# Fitting a nanobody around a tryptophan

A tryptophan sits amid a helical patch on the target, an HPt domain-containing protein from Mucilaginibacter, with both nonpolar and charged side chains around it. Every structure and binding effect described here comes from computation, not measurement.

Target: MPELELSDQYFDLSFLLEIADGSTEFIVESIDMFLVQTPELMWAIYNAIKAGDRTLIAQSAHKLKPNLGFFGMLTAQSMMQEVEALAKGDADFAAIEAKYVSVRSIIAPTLEKLKVIREAKAAEL

Starting nanobody: QLQLVESGGGLVQAGGSMRLSCAASRNIGDVEVGWHRQAPGKQRELVAKIFGKNIDYADSVKGRFTISRDNTKNTVYLQMNSLKVEDTAVYYCAADDFLYYKEYWGQGTQVTVSS

At the start, the binder's Glu32, Phe51, Asn54 and Phe98 surround target Trp43. Each mutant is built on and compared with the baseline, the best design so far. Replacements always refer to the binder.

## Mutant 1

Q: What does Phe98→Ile do in CDR3?

A: Predicted affinity is far lower. Phe98 rests against target Met42, Trp43 and Tyr46, and its backbone hydrogen-bonds to target Arg104. Isoleucine, nonpolar but lacking a flat ring, yields no reliable complex.

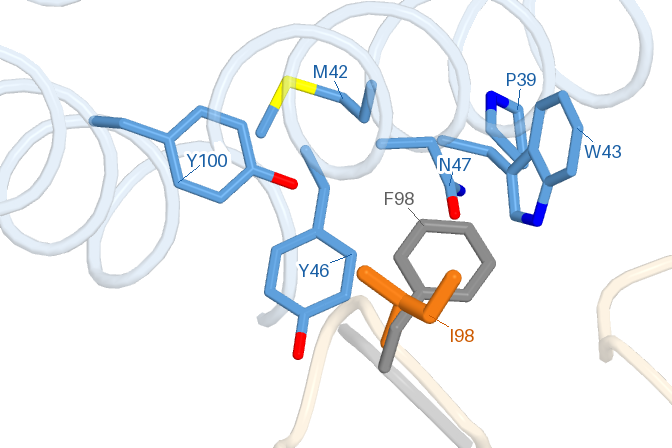
Phe98→Ile is shown with the old side chain gray, the new one orange and target residues, including Met42, Trp43 and Tyr46, blue. Throughout, dashed lines are the polar contacts of just the one model drawn; the text follows the consensus of the predictions, so the two can differ.

## Mutant 2

Q: How do Val31→Leu in CDR1 and Lys102→Glu in CDR3 fare?

A: They are predicted to be harmless, but bring no gain and are not kept. Neither position holds a steady target contact before or after, which may explain why even a charge reversal is tolerated.

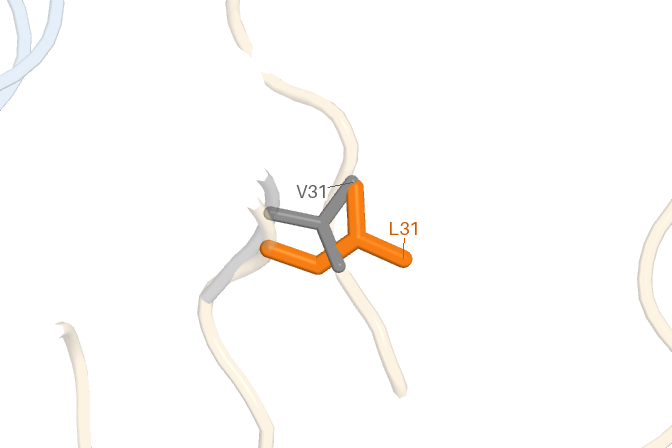
Val31→Leu appears with no target residue near enough to draw.

## Mutant 3

Q: What about Phe98→Val?

A: It is predicted to be very harmful, and the binder's placement becomes uncertain. Valine is probably too short to span target Met42, Trp43 and Tyr46 as the ring does.

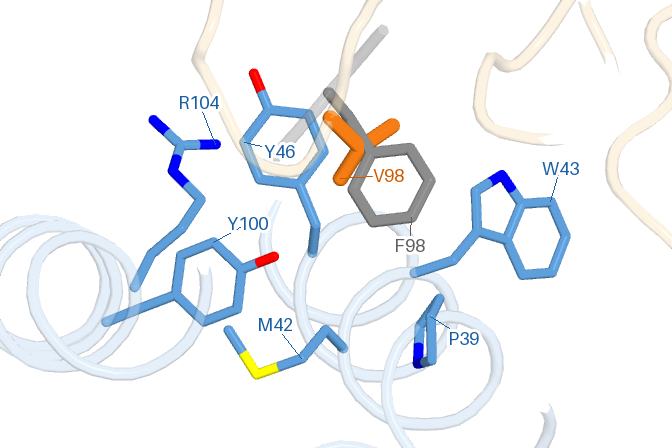
Phe98→Val lies beside target Met42, Trp43 and Tyr46.

## Mutant 4

Q: How does Phe98→Leu compare with the baseline?

A: Predicted affinity is much lower, with no dependable binding mode. Leucine branches farther from the backbone than isoleucine or valine yet shares their fate, suggesting that target Trp43 and Tyr46 favor an aromatic partner.

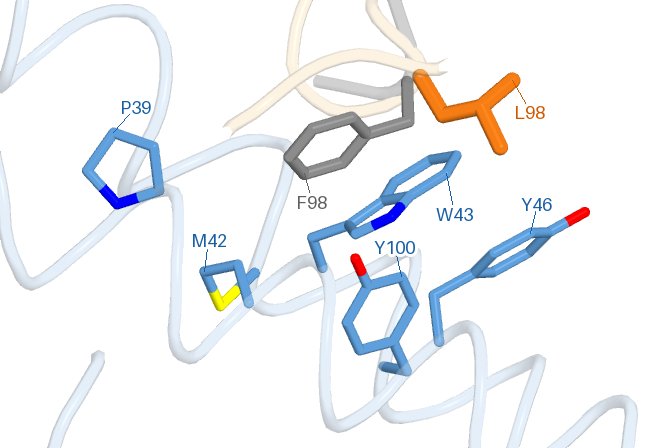
Phe98→Leu faces target Met42, Trp43 and Tyr46.

## Mutant 5

Q: What follows from Leu99→Val with Tyr100→Ile in CDR3?

A: The pair is predicted to be strongly harmful. Leu99 touches target Met42 and Arg104, while binder Tyr100 lies against target Ala108 and Glu112 and hydrogen-bonds to both. The shorter side chains give no convincing complex, and either could be responsible.

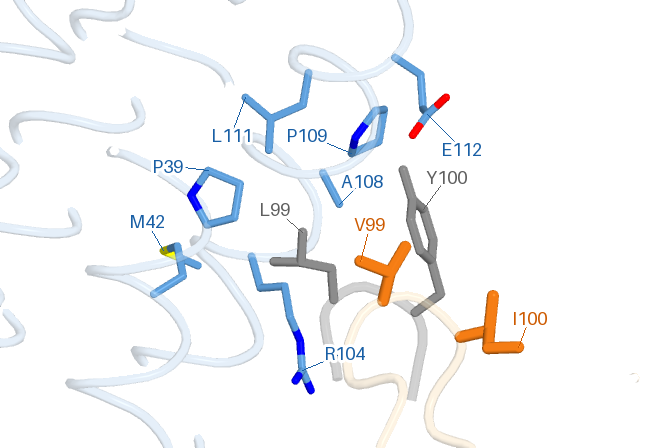
Leu99→Val and Tyr100→Ile appear with target Met42, Arg104, Ala108 and Glu112.

## Mutant 6

Q: What is the effect of Glu32→Thr in CDR1?

A: Predicted affinity is far lower, and no clear arrangement emerges. Glu32 hydrogen-bonds to target Trp43, whose ring NH suits a carboxylate. Threonine may be too short to reach it.

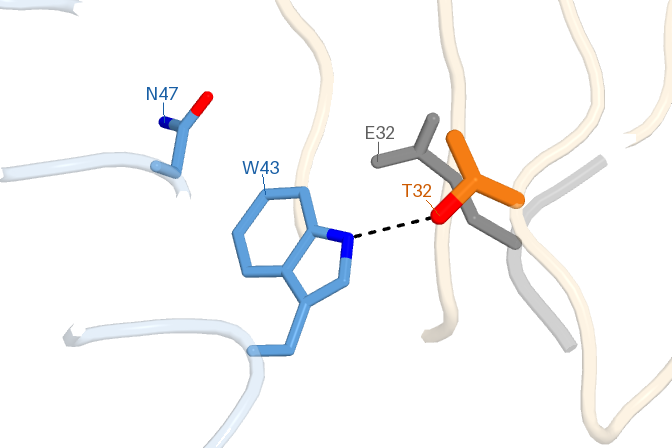
Glu32→Thr is drawn with target Trp43 and Asn47.

## Mutant 7

Q: What happens with Tyr101→Gly in CDR3?

A: Predicted affinity is far higher, and this mutant becomes the baseline. Tyrosine only grazes target Tyr46 and Arg104, and glycine just brushes Arg104, so contacts do not explain the gain. Glycine may relieve crowding or let the loop bend more comfortably.

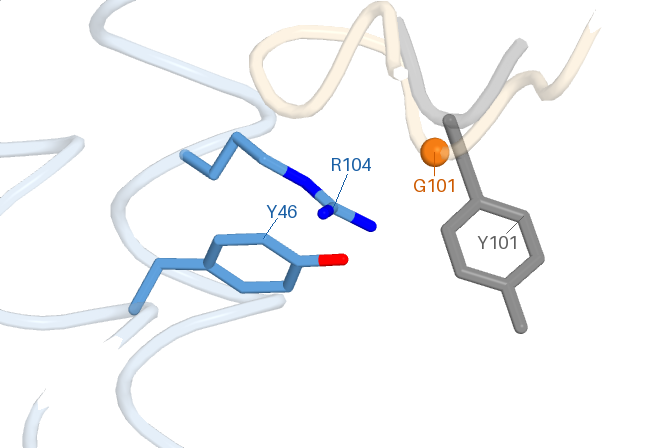
Tyr101→Gly sits near target Tyr46 and Arg104.

## Mutant 8

Q: How does Phe51→Leu fare in CDR2?

A: It is predicted to be very harmful. Phe51 covers target Pro39, Glu40 and Trp43, whereas the leucine mutant cannot be placed reliably. The broad ring probably suits this stretch of helix better.

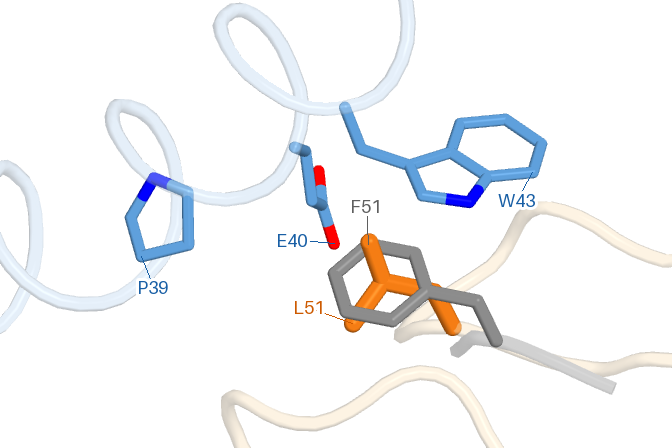
Phe51→Leu faces target Pro39, Glu40 and Trp43.

## Mutant 9

Q: What do Asp96→Tyr and Phe98→Trp do together in CDR3?

A: Predicted affinity is much lower, with no trustworthy complex. In the baseline, Asp96 touches and hydrogen-bonds to target Tyr46, which Phe98 also contacts. Two larger side chains may crowd this spot, though their effects cannot be separated.

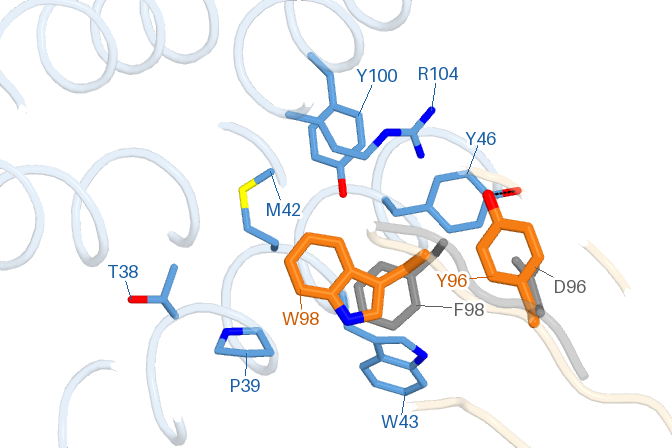
Asp96→Tyr and Phe98→Trp appear with target Met42, Trp43 and Tyr46.

## Mutant 10

Q: What comes of Tyr100→Arg?

A: Predicted affinity is about unchanged, so the baseline stays. Tyrosine's hydrogen bonds to target Glu112 and the Ala108 backbone give way to a salt bridge with Glu112. Like charges may offset that attraction: the arginine is near target Lys115, and binder Asp30 now nears Glu112 while leaving target Pro39.

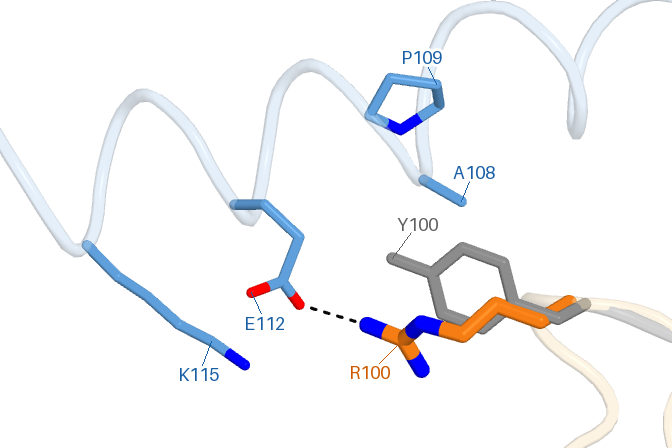
Tyr100→Arg lies by target Ala108, Glu112 and Lys115.

## Mutant 11

Q: How about Phe51→Tyr with Phe98→Trp?

A: The pair is predicted to be harmful. Trp98 keeps the old contacts and adds target Pro39, but Tyr51 retains only target Trp43. Binder Asp30 also loses its salt bridge to target Lys115, and Leu99 shifts off target Met42. The larger side chains may displace their neighbors.

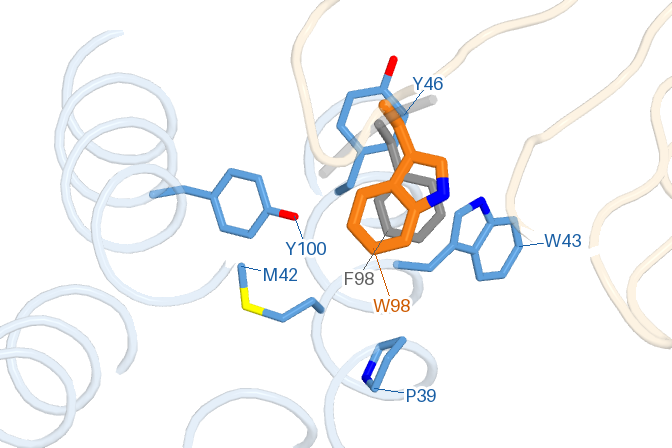
Phe98→Trp is shown against target Pro39, Met42, Trp43 and Tyr46.

## Mutant 12

Q: What does Asp30→Arg do in CDR1?

A: Predicted affinity is far lower. Asp30 touches target Pro39 and pairs with Lys115, which would probably repel arginine. The binder is modelled in a different orientation, with Arg30 against target Ile19 and Phe26 and hydrogen-bonded to the backbone of Ile19 and Ala20.

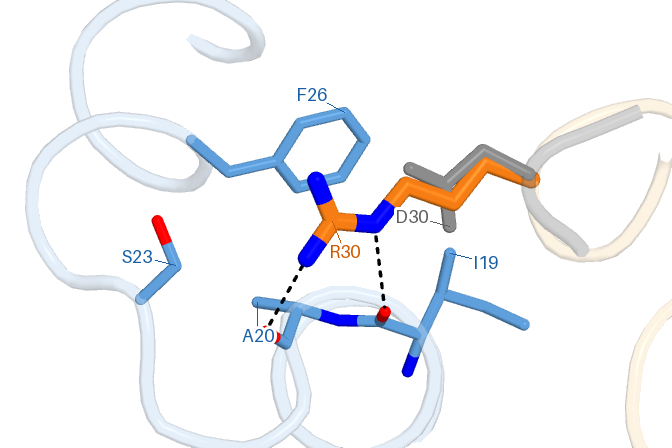
Asp30→Arg appears near target Ile19, Ala20 and Phe26, with the old binder overlaid on the new pose.

## Mutant 13

Q: Where do Tyr100→Phe and Gly101→Glu lead?

A: To lower predicted affinity. Phe100 rests on target Ala108 and Glu112 without tyrosine's hydrogen bonds. Glu101 gains a salt bridge to target Arg104, but binder Asp96 loses its packing against target Tyr46. The new ion pair apparently cannot repay the losses, which may include glycine's flexibility.

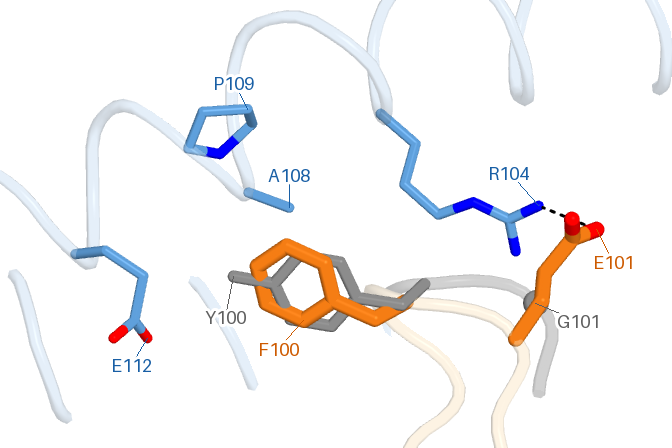
Tyr100→Phe and Gly101→Glu lie along target Arg104, Ala108 and Glu112.

## Mutant 14

Q: What about Gly29→Val in CDR1 with Tyr100→Trp?

A: The pair is predicted to be helpful, and both join the baseline. Trp100 gives up tyrosine's hydrogen bonds but spreads over target Ala108 and Pro109, a nonpolar surface suited to a wide ring. Position 29 has no lasting contact either way, yet valine could shape its loop, so neither replacement earns sole credit.

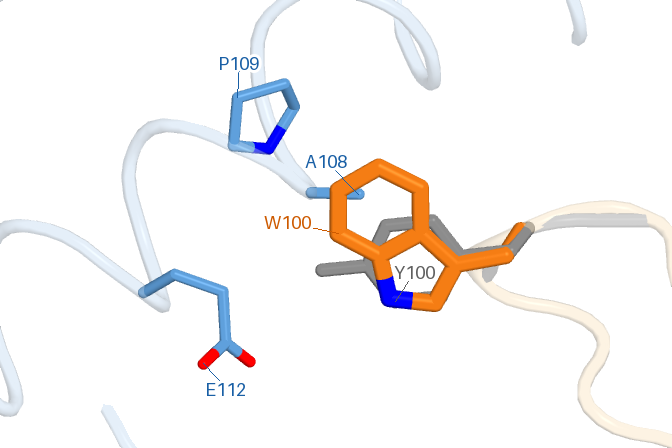
Tyr100→Trp is drawn with target Ala108, Pro109 and Glu112.

## Mutant 15

Q: How do Phe98→Tyr and Trp100→Arg fare?

A: Predicted affinity is much lower. Tyr98 keeps the ring contacts and adds a hydrogen bond to the backbone of target Pro39. Arg100 trades packing on target Ala108 and Pro109 for a salt bridge to Glu112, close to the positive Lys115. Lost packing, repulsion or the cost of burying a hydroxyl may outweigh the new bonds.

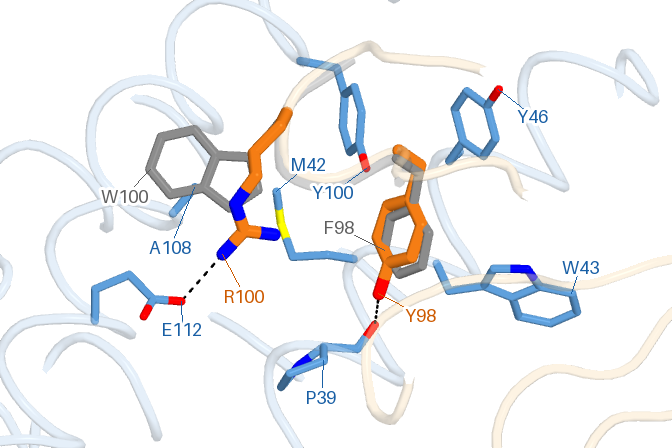
Phe98→Tyr and Trp100→Arg appear with target Pro39, Trp43, Ala108 and Glu112.

## Mutant 16

Q: What is the effect of Leu99→Trp?

A: It is predicted to be strongly harmful. Leucine now touches target Pro39 and Met42; tryptophan keeps both and adds Arg104, Ile107, Ala108 and Leu111. These gains do not explain the result, though binder Asp30 leaving target Pro39 hints at a strained fit.

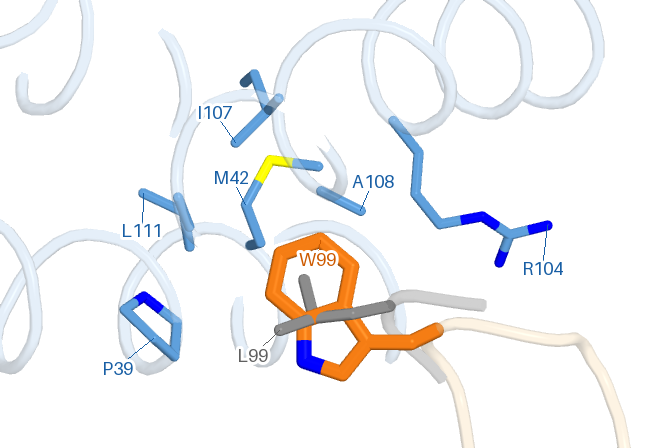
Leu99→Trp sits among target Pro39, Met42, Arg104, Ile107, Ala108 and Leu111.

## Mutant 17

Q: What happens with Phe51→Tyr and Phe98→Tyr?

A: Predicted affinity is far lower. Tyr98 again bonds to the backbone of target Pro39, while Tyr51 lets go of Pro39 and Glu40. Binder Glu32 gains a salt bridge to target Lys50, but Asp30 loses its own to target Lys115. The hydroxyls may nudge the binder out of position.

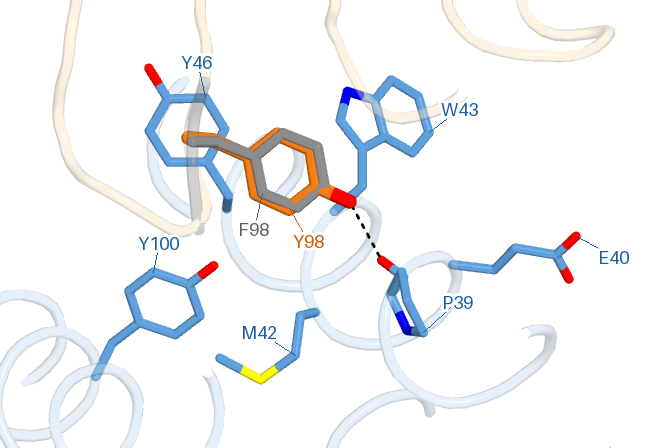
Phe98→Tyr faces target Pro39, Met42, Trp43 and Tyr46.

## Mutant 18

Q: What comes of Asp96→Leu with Leu99→Lys?

A: They are predicted to be very harmful, leaving no credible complex. Leucine cannot make aspartate's side-chain hydrogen bond to target Tyr46, and lysine brings charge to the nonpolar target Pro39 and Met42. Either mismatch could matter.

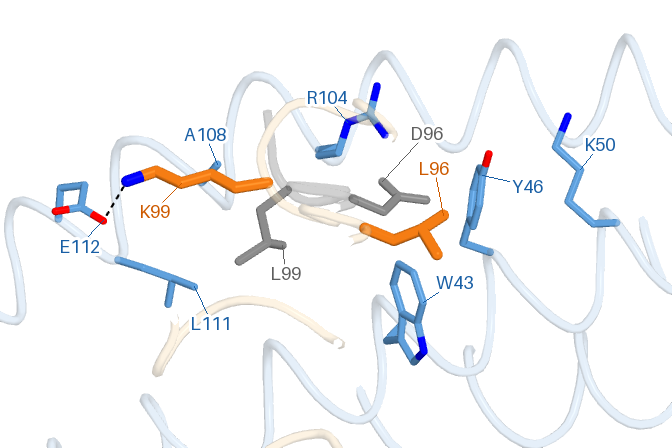
Asp96→Leu and Leu99→Lys appear with target Tyr46, Lys50, Arg104 and Leu111.

## Mutant 19

Q: What does Phe51→Ala do?

A: Predicted affinity is much lower, and the binding mode is uncertain. A methyl group presumably cannot replace the ring's coverage of target Pro39, Glu40 and Trp43.

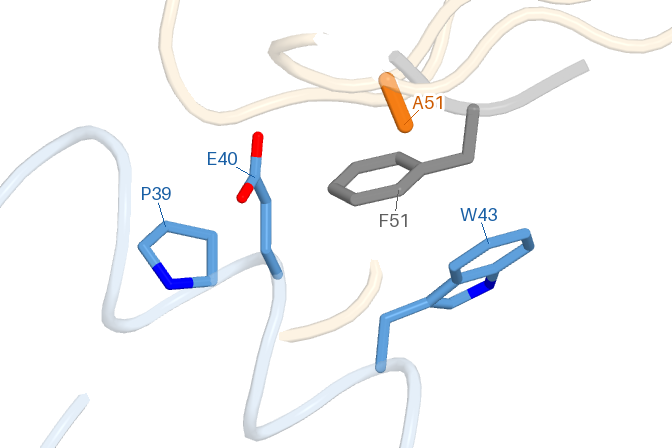
Phe51→Ala lies beside target Pro39, Glu40 and Trp43.

## What the predictions favor

Mutant 14 ranks best overall. It carries Gly29→Val, Tyr100→Trp and Tyr101→Gly, with a confidently modelled interface and far higher predicted affinity than the start.

Final nanobody: QLQLVESGGGLVQAGGSMRLSCAASRNIVDVEVGWHRQAPGKQRELVAKIFGKNIDYADSVKGRFTISRDNTKNTVYLQMNSLKVEDTAVYYCAADDFLWGKEYWGQGTQVTVSS

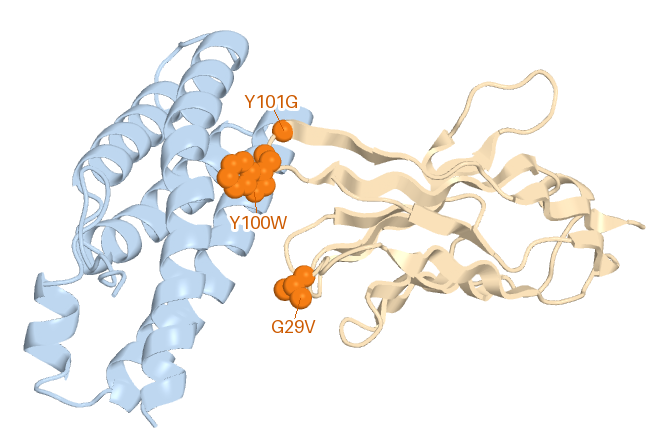
The whole final complex shows the target pale blue, the binder pale orange and the side chains that differ from the start as orange spheres.

The predictions favor phenylalanines at binder positions 51 and 98 around target Trp43, with Glu32 supplying a hydrogen bond. Nearby, they favor keeping Asp30 opposite target Lys115, Asp96 at target Tyr46, and a medium-sized nonpolar Leu99 against target Met42. Position 101 does best as glycine. Binder position 100 is more permissive, and does best as tryptophan over target Ala108 and Pro109, in company with binder Val29.

They disfavor aliphatic side chains at 51 or 98, threonine at 32, arginine at 30 and tryptophan at 99, as well as every tested combination that enlarges either phenylalanine. On this surface, extra contacts alone do not ensure higher predicted affinity.